Target: a bacterial histidine kinase, possibly a single domain of it.

Target sequence: MNILLVDDEKKFASMLAKRLKLRGIKVDYFFDANTAIQRVENCKNYDVAVLDVKMPGMGGIELRRKLSSIDPRMKFIFLTGHGSKNDYKTGISEASYYLPKPLKINDLIETLYVVAPQNEENKNNF

Starting antibody Fv, with heavy (HC) and light (LC) chains each numbered sequentially: VH: EVQLLESGGGLVQPGGSLRLSCAASGFTISDFTMGWVRQAPGKGLEWVSSITVLLSRAYYADSVKGRFTISRDNSKNTLYLQMNSLRAEDTAVYYCAKYLTLYVPDNDEYWGQGTLVTVSS VL: DIQMTQSPSSLSASVGDRVTITCRASQYVFDSLNWYQQKPGKAPKLLIYSASNLESGVPSRFSGSGSGTDFTLTISSLQPEDFATYYCQQDEFYPWTFGQGTKVEIK

Structure prediction before any mutation:
């Protein structure tokens, strides 16, 4: 399973990437939407994108739309803050999974295996 | 309003089997990660097993792996722990727990009052 | 398995005292550290989750701090109902593990 992580909080993103890597999940992480878009345009394939909803410039909801136009097979999980009720409500109407911060890592891991393409490796990676 | 009621504890000989039940009310058990934690008399807490919210994956402490099985019956809103090949060191109060789950807003963690299992020859 | 070590194993304190309990993980557990309170004959009660977040209904005199491997529970002014045993617990990695407990007794 290959994960694209985009979150402008550099320490959070790098530590979340470490937590995923410790669990055998391949992840590339970026601190802004434009760099993430360029990576996907350069033919890097990801199974799931984990996107922070609120970021400077382009937020996670707009980023999802751009990434979906490049690769329609990509699945999405959004990370939200407690004060992001309006963004949360918007994301629900687009039938995506939303996880609030502070993040429980095991909830994220389980959500990744629910949304990713099914195979024997995904069923056994816990 | 939330309640967890454990039952099925008792005295059993080594090598015996026992099934613990945890009847839940005030919430739907399939919406939460659920688990069992035990405490030997005069000792600390030991996590025993959990069953996850979305995929219902079961995890076990090494000390019980292969002997204990966690399961739930959503139609009865009840969590189970099947305990086989019991040993003296399994003697403990067994607590049922409803863990925090980020998929349901405004939830709290709850524990039952426990059921005593005594394994003695 | 990740071993959780609490210090001290027990302490005596008076009402009004500031109490500090530490918890050390044998491996990095990020912020995935919980604190529980247990009174004799009762089930444990969650006080603090994710290192520093108070569970609903927990008095503000309780606070948690730390990350990685070193964590602290602080009771700013001990009350009569706070005499109990306290456990730390990590939930970053399975199997989830508890510290051995810290008993807080009346001096």
């Amino acid at each position: 399973m290959n994960i694209l992580l985009v979150d402008d909080e550099k320490k959070f993103a790098s530590m979340l990437a470490k937590r995923l890597k410790l669990r055998g999940i391949k992840v590339d992480y970026f601190f802004d939407a434009n760099t993430a878009i360029q990576r996907v345009e350069n033919c890097k394939n990801y199974d799931v994108a984990v996107l922070d909803v609120k970021m400077p410039g382009m937020g996670g909801i707009e980023l999802r739309r751009k990434l979906s136009s490049i690769d329609p097979r990509m699945k999405f999980i959004f990370l939200t803050g407690h004060g992001s009720k309006n963004d949360y409500k918007t994301g629900i109407s687009e039938a995506s999974y939303y996880l609030p911060k502070p993040l429980k890592i095991n909830d994220l891991i389980e959500t990744l295996y629910v949304v990713a393409p099914q195979n024997e490796e995904n069923k056994n990676n816990f | 309003e939330v309640q967890l009621l454990e039952s099925g504890g008792g005295l059993v000989q080594p090598g015996g089997s026992l099934r613990l039940s945890c009847a839940a009310s005030g919430f739907t058990i399939s919406d939460f990660t659920m688990g069992w934690v035990r405490q030997a008399p005069g000792k600390g807490l030991e996590w025993v097993s959990s069953i996850t919210v979305l995929l219902s994956r079961a995890y076990y402490a090494d000390s019980v792996k292969g002997r204990f099985t966690i399961s739930r019956d959503n139609s009865k809103n009840t969590l189970y722990l099947q305990m086989n090949s019991l040993r003296a060191e399994d003697t403990a109060v067994y607590y049922c727990a409803k863990y925090l789950t980020l998929y349901v807003p405004d939830n709290d963690e709850y524990w039952g009052q426990g059921t005593l299992v005594t394994v003695s020859s | 398995d990740i071993q959780m070590t609490q210090s001290p194993s027990s302490l005596s304190a008076s009402v009004g005292d500031r109490v500090t309990i530490t918890c050390r993980a044998s491996q990095y557990v990020f912020d995935s550290l919980n604190w529980y309170q247990q009174k004799p004959g009762k089930a444990p009660k969650l006080l603090i989750y994710s290192a520093s977040n108070l569970e609903s209904g927990v008095p503000s005199r309780f606070s948690g701090s730390g990350s990685g491997t070193d964590f602290t529970l602080t009771i700013s002014s001990l009350q009569p109902e706070d005499f109990a045993t306290y456990y730390c617990q990590q939930d970053e990695f399975y199997p989830w593990t508890f510290g051995q407990g810290t008993k807080v007794e009346i001096k």

All structures and effects here come from computer prediction rather than measurement.

## Trial 1: HC 54 and LC 92

Is HC L54I/LC E92D bad news for binding?

Prediction: Yes, binding suffers badly. In the working design, HC L54 in CDR-H2 rests against target E110 and V114, while LC E92 in CDR-L3 forms salt bridges with target R19 and R23. The variant cannot be placed reliably on the target. Aspartate's shorter reach or isoleucine's different branching could be responsible, and this trial cannot separate them.

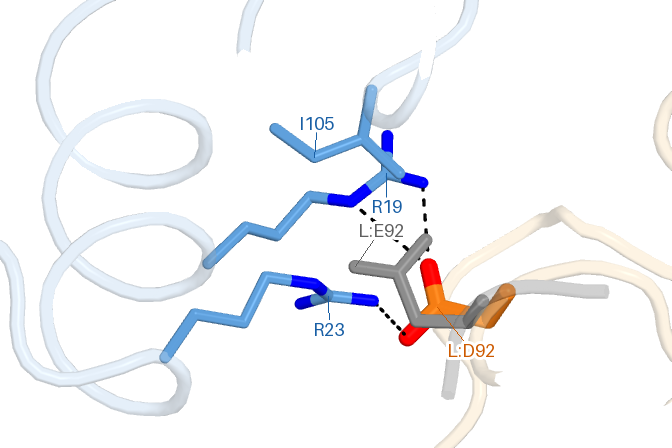
LC E92D beside target R19, R23 and I105, with the old side chain gray, the new one orange and target residues blue. The close-ups each come from a single predicted structure, whose polar contacts are dashed; the discussion ignores those that don't recur across predictions.

## Trial 2: LC 92

What is the net effect of LC E92Q on binding?

Prediction: A large net loss, with no dependable binding position. Glutamine keeps glutamate's length and can still hydrogen-bond, but it is neutral. This suggests that target R19 and R23 need a negatively charged partner.

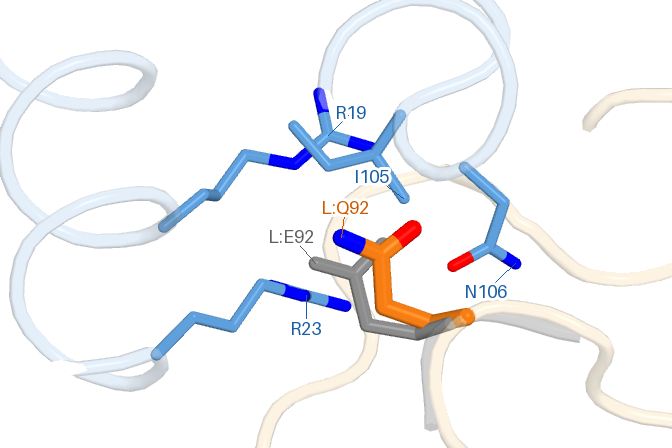
LC E92Q overlaid on the working design's pose, near target R19, R23, I105 and N106.

## Trial 3: LC 91

Should we worry that LC D91N might wreck binding?

Prediction: Yes, binding is expected to worsen sharply. Asparagine keeps this CDR-L3 position's backbone hydrogen bond to target N106 but gives up the salt bridge with target K104. HC L100 gains a backbone hydrogen bond to that lysine, while HC Y59 and Y103 lose some packing. A neutral hydrogen bond seems a poor substitute for the charge pair.

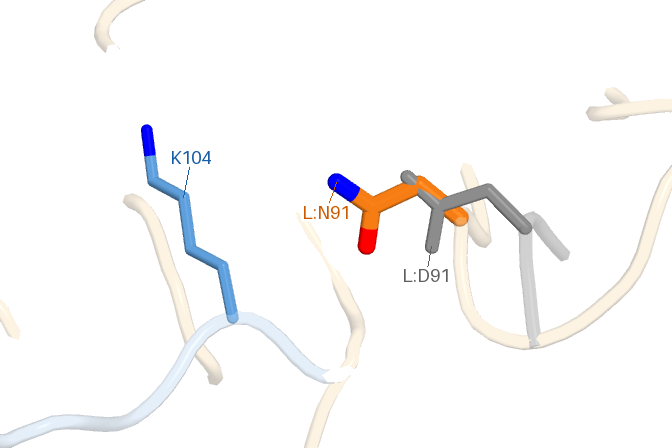
LC D91N beside target K104.

## Trial 4: LC 50

How would you describe the impact of LC S50G on binding?

Prediction: Negligible, most likely. LC S50 in CDR-L2 only grazes target K104, and glycine makes no lasting contact, so there is probably little to lose. HC R57 picks up a hydrogen bond to the backbone of target N122, without evident benefit. The working design keeps serine.

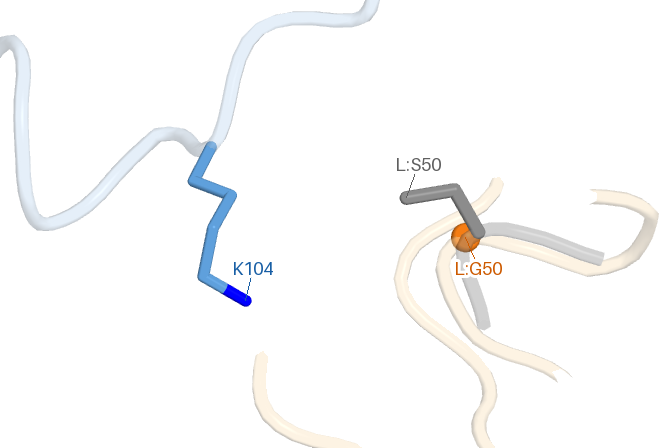
LC S50G beside target K104.

## Trial 5: LC 30

Does LC F30M spell trouble for binding?

Prediction: Yes, binding drops steeply. LC F30 in CDR-L1 lies across target M15, R19 and L22 on a helix. Methionine still touches the first two but misses L22, and HC L102 loses packing on target L103 and K104. New salt bridges from HC D108 and LC E55 to target K85 do not compensate. A flexible chain apparently covers this patch less well than a broad ring.

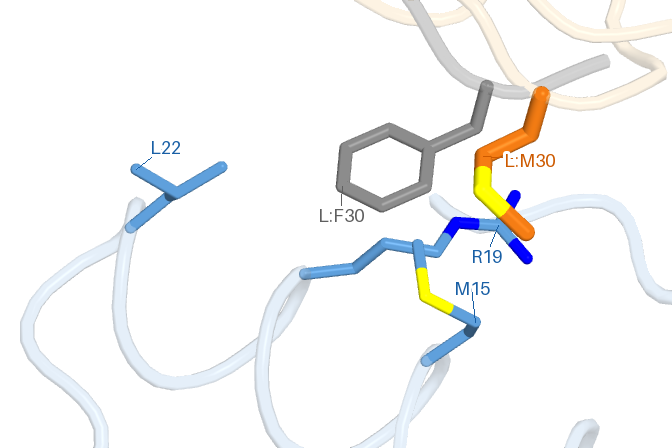
LC F30M against target M15, R19 and L22.

## Trial 6: LC 30

What happens to binding overall when the working design takes on LC F30Q?

Prediction: A large net loss, and the modelled complex becomes uncertain. Glutamine replaces the ring with a polar amide, probably a poor match for the greasy side chains of target M15 and L22.

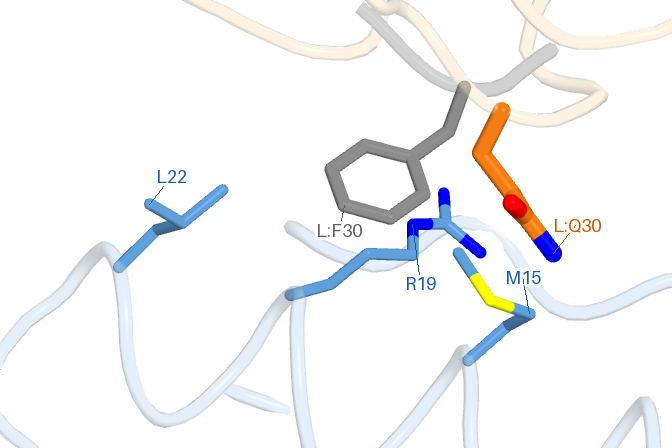
LC F30Q near target M15, R19 and L22.

## Trial 7: LC 92

Is there reason to fear for binding with LC E92S?

Prediction: Yes, it should weaken greatly, and no convincing arrangement with the target emerges. Serine has neither the charge nor the reach to pair with target R19 and R23 as glutamate does. Together with LC E92Q, this points to those salt bridges as an anchor.

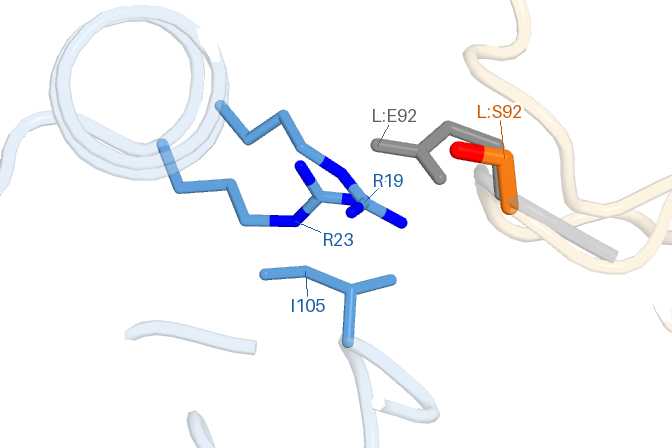
LC E92S overlaid on the working design's pose, near target R19, R23 and I105.

## Trial 8: HC 55 and 59

What sort of impact does HC L55W/Y59F have on binding?

Prediction: Negative, most likely. HC L55 in CDR-H2 nestles against target E110 and V114. Tryptophan keeps the backbone hydrogen bond to E110 but stops packing there, spreading instead over target Y113, V114, Q118 and F126. Meanwhile, HC F59 lacks the contact that tyrosine makes with target F126. Either mutation could account for the decline.

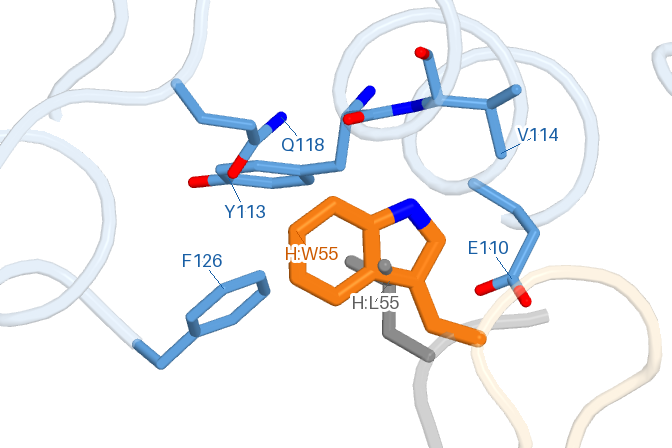
HC L55W among target E110, Y113, V114, Q118 and F126.

## Trial 9: LC 28

Is LC Y28D bad news for binding?

Prediction: No, good news: binding rises. Tyrosine at this CDR-L1 position leans on target M15, whereas aspartate forms a salt bridge with target K18. An acid plausibly suits this positively charged helix, especially as LC F30 still covers M15. HC Y59 loses touch with target F126, so that contact appears dispensable. LC Y28D joins the working design.

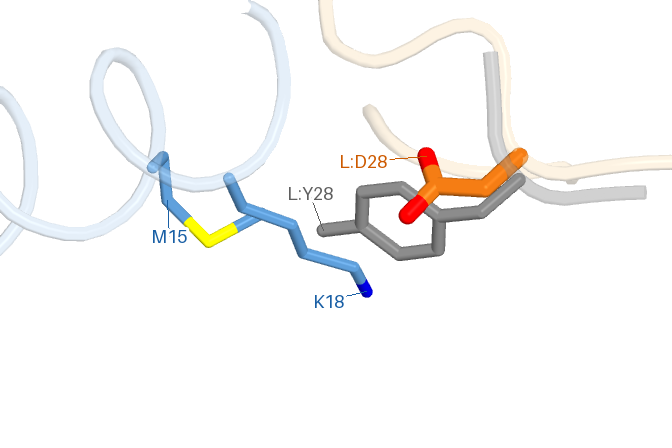
LC Y28D beside target M15 and K18.

## Trial 10: HC 52 and LC 30

What is the net effect of HC T52N/LC F30E on binding?

Prediction: A large net loss, leaving the antibody's placement unresolved. HC T52 in CDR-H2 hydrogen-bonds to target E110, and LC F30 now covers target K18 as well as M15, R19 and L22. Glutamate might complement the basic residues, but it removes the nonpolar ring. That fits the earlier losses at LC 30, though HC T52N may contribute too.

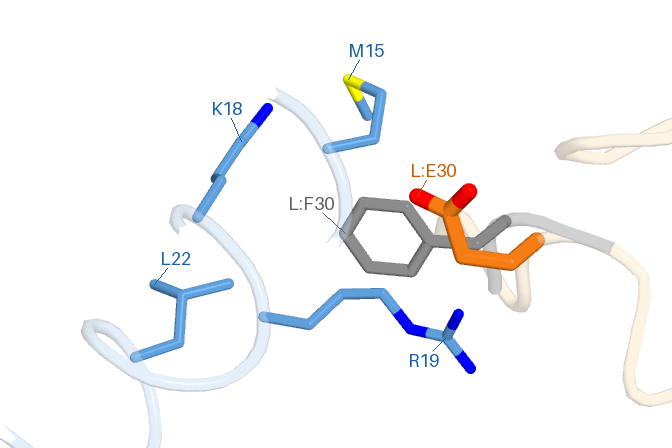
LC F30E near target M15, K18, R19 and L22.

## Trial 11: LC 30

Should we be concerned about binding with LC F30L?

Prediction: Yes, it is expected to fall a long way. Leucine holds on to target M15 and R19 but no longer reaches K18 or L22, and HC L102 slips off target L103. As with methionine, being hydrophobic seems insufficient without the ring's breadth.

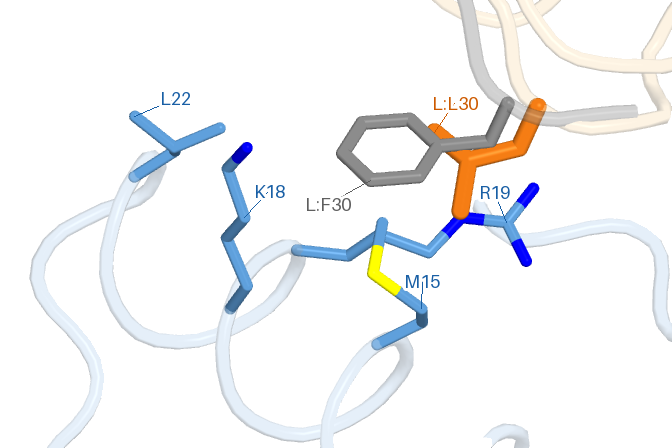
LC F30L against target M15, K18, R19 and L22.

## Trial 12: LC 93

How would you describe the impact of LC F93Y on binding?

Prediction: Negligible, most likely. Either ring at this CDR-L3 position lies against target R23, and the added hydroxyl finds no hydrogen-bond partner on the target. Elsewhere, HC L54 gains contact with target T111 while HC Y103 loses it with target Y97. The working design keeps phenylalanine.

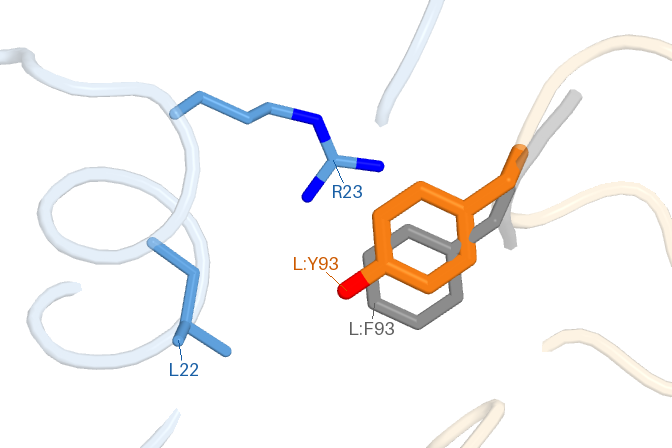
LC F93Y beside target L22 and R23.

## Trial 13: LC 31 and 53

Does LC D31N/N53Y spell trouble for binding?

Prediction: No, binding improves. In CDR-L1, LC D31 gives up a salt bridge with target R19, which asparagine only brushes. In CDR-L2, LC Y53 sits on target P102 as asparagine did, while LC Y49 loses that contact. HC T101 gains a hydrogen bond to target D107. Aromatic rings often stack well on proline, which may help, but neither mutation can be credited alone. Both enter the working design.

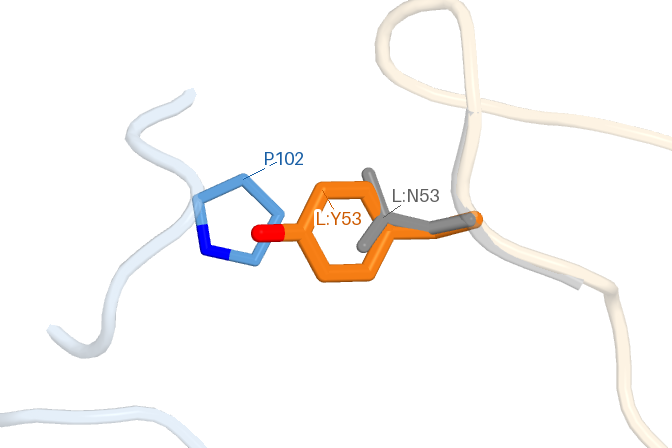
LC N53Y beside target P102.

## Trial 14: HC 55

What is the net effect on binding of adding HC L55F?

Prediction: A large net loss. Leucine touches target E110, V114 and F126. Phenylalanine keeps V114 and the backbone hydrogen bond to E110, but trades the other packing for target Y113. Contacts from HC L54 to target Y97, HC T101 to target D107 and LC Y94 to target N106 also disappear. Tryptophan shifted similarly, suggesting that rings fit poorly beside E110.

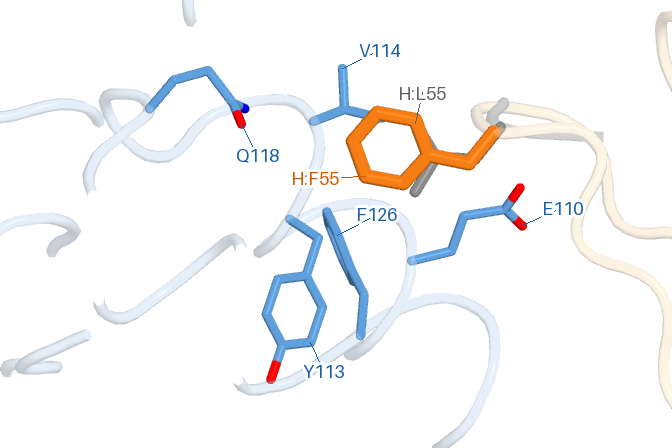
HC L55F among target E110, Y113, V114, Q118 and F126.

## Trial 15: LC 30 and 53

Should we worry that LC F30G/Y53N might wreck binding?

Prediction: Yes, binding should worsen greatly. Glycine leaves LC 30 with no hold on target M15, K18, R19 or L22. The restored LC N53 still meets target P102, rejoined by LC Y49, and HC L102 gains contact with target Y88. Given the other results at LC 30, the missing phenylalanine is the likelier cause, although the reversion may add to it.

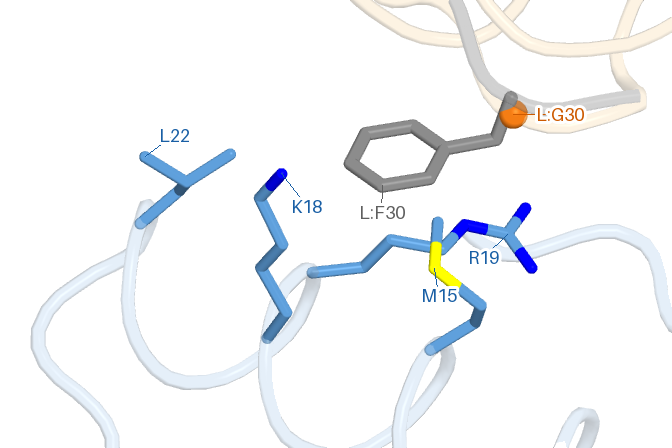
LC F30G near target M15, K18, R19 and L22.

## Trial 16: HC 102

What sort of impact does HC L102S have on binding?

Prediction: Positive, most likely. Leucine in CDR-H3 touches target L99, P100, L103, K104 and D107. Serine retains only D107, keeping the backbone hydrogen bond and adding another through its hydroxyl. HC T101 loses its own bond to that aspartate, and LC Y53 gains contact with target H82. A small hydrogen-bond donor may suit this charged spot better than a bulky hydrophobe. The mutation is kept.

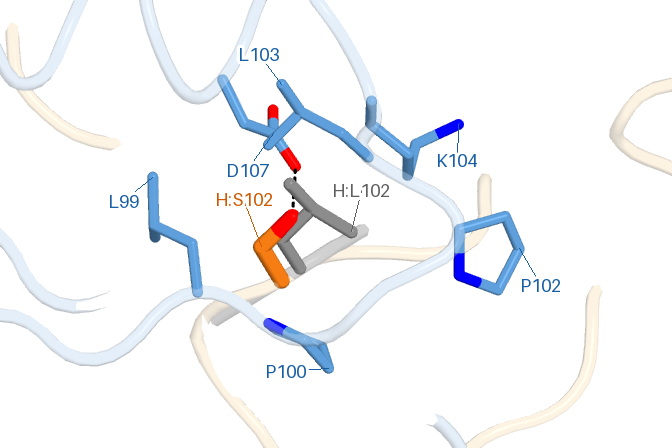
HC L102S among target L99, P100, P102, L103, K104 and D107.

## What this target wants

The best design carries HC L102S and LC Y28D/D31N/N53Y. It is predicted to bind far better than the starting antibody, with a confidently modelled interface.

Final sequences: VH: EVQLLESGGGLVQPGGSLRLSCAASGFTISDFTMGWVRQAPGKGLEWVSSITVLLSRAYYADSVKGRFTISRDNSKNTLYLQMNSLRAEDTAVYYCAKYLTSYVPDNDEYWGQGTLVTVSS VL: DIQMTQSPSSLSASVGDRVTITCRASQDVFNSLNWYQQKPGKAPKLLIYSASYLESGVPSRFSGSGSGTDFTLTISSLQPEDFATYYCQQDEFYPWTFGQGTKVEIK

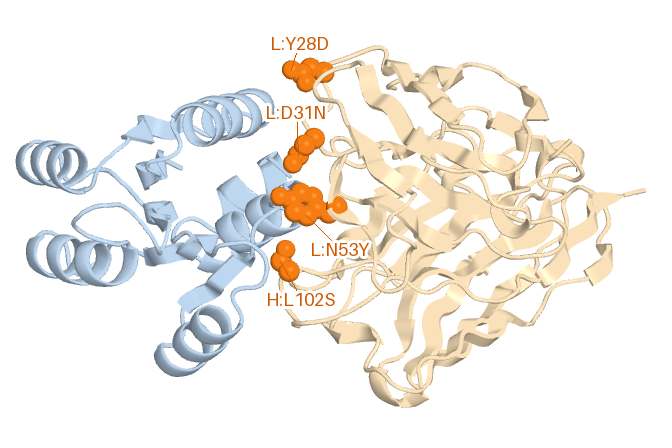
The final complex, with the target pale blue, the binder pale orange and side chains that differ from the start as orange spheres.

On the light chain, the predictions favor acids facing the target's basic residues: LC E92 for R19 and R23, LC D91 for K104, and LC D28 for K18. They favor phenylalanine at LC 30, spanning target M15, K18, R19 and L22. LC Y53 on target H82 and P102 is favored in combination with LC N31. There is latitude at LC 50, which tolerates glycine, and at LC 93, which accepts either phenylalanine or tyrosine.

On the heavy chain, they favor a small polar serine at HC 102 for target D107, and leucine at HC 55 against target E110 and V114. HC T52 and L54 also hold target E110, and HC Y103 meets target Y97, L99, D107 and T111, though none of these is tested alone.

The predictions argue against neutralizing LC 91 or 92, putting smaller or polar residues at LC 30, and placing an aromatic ring at HC 55.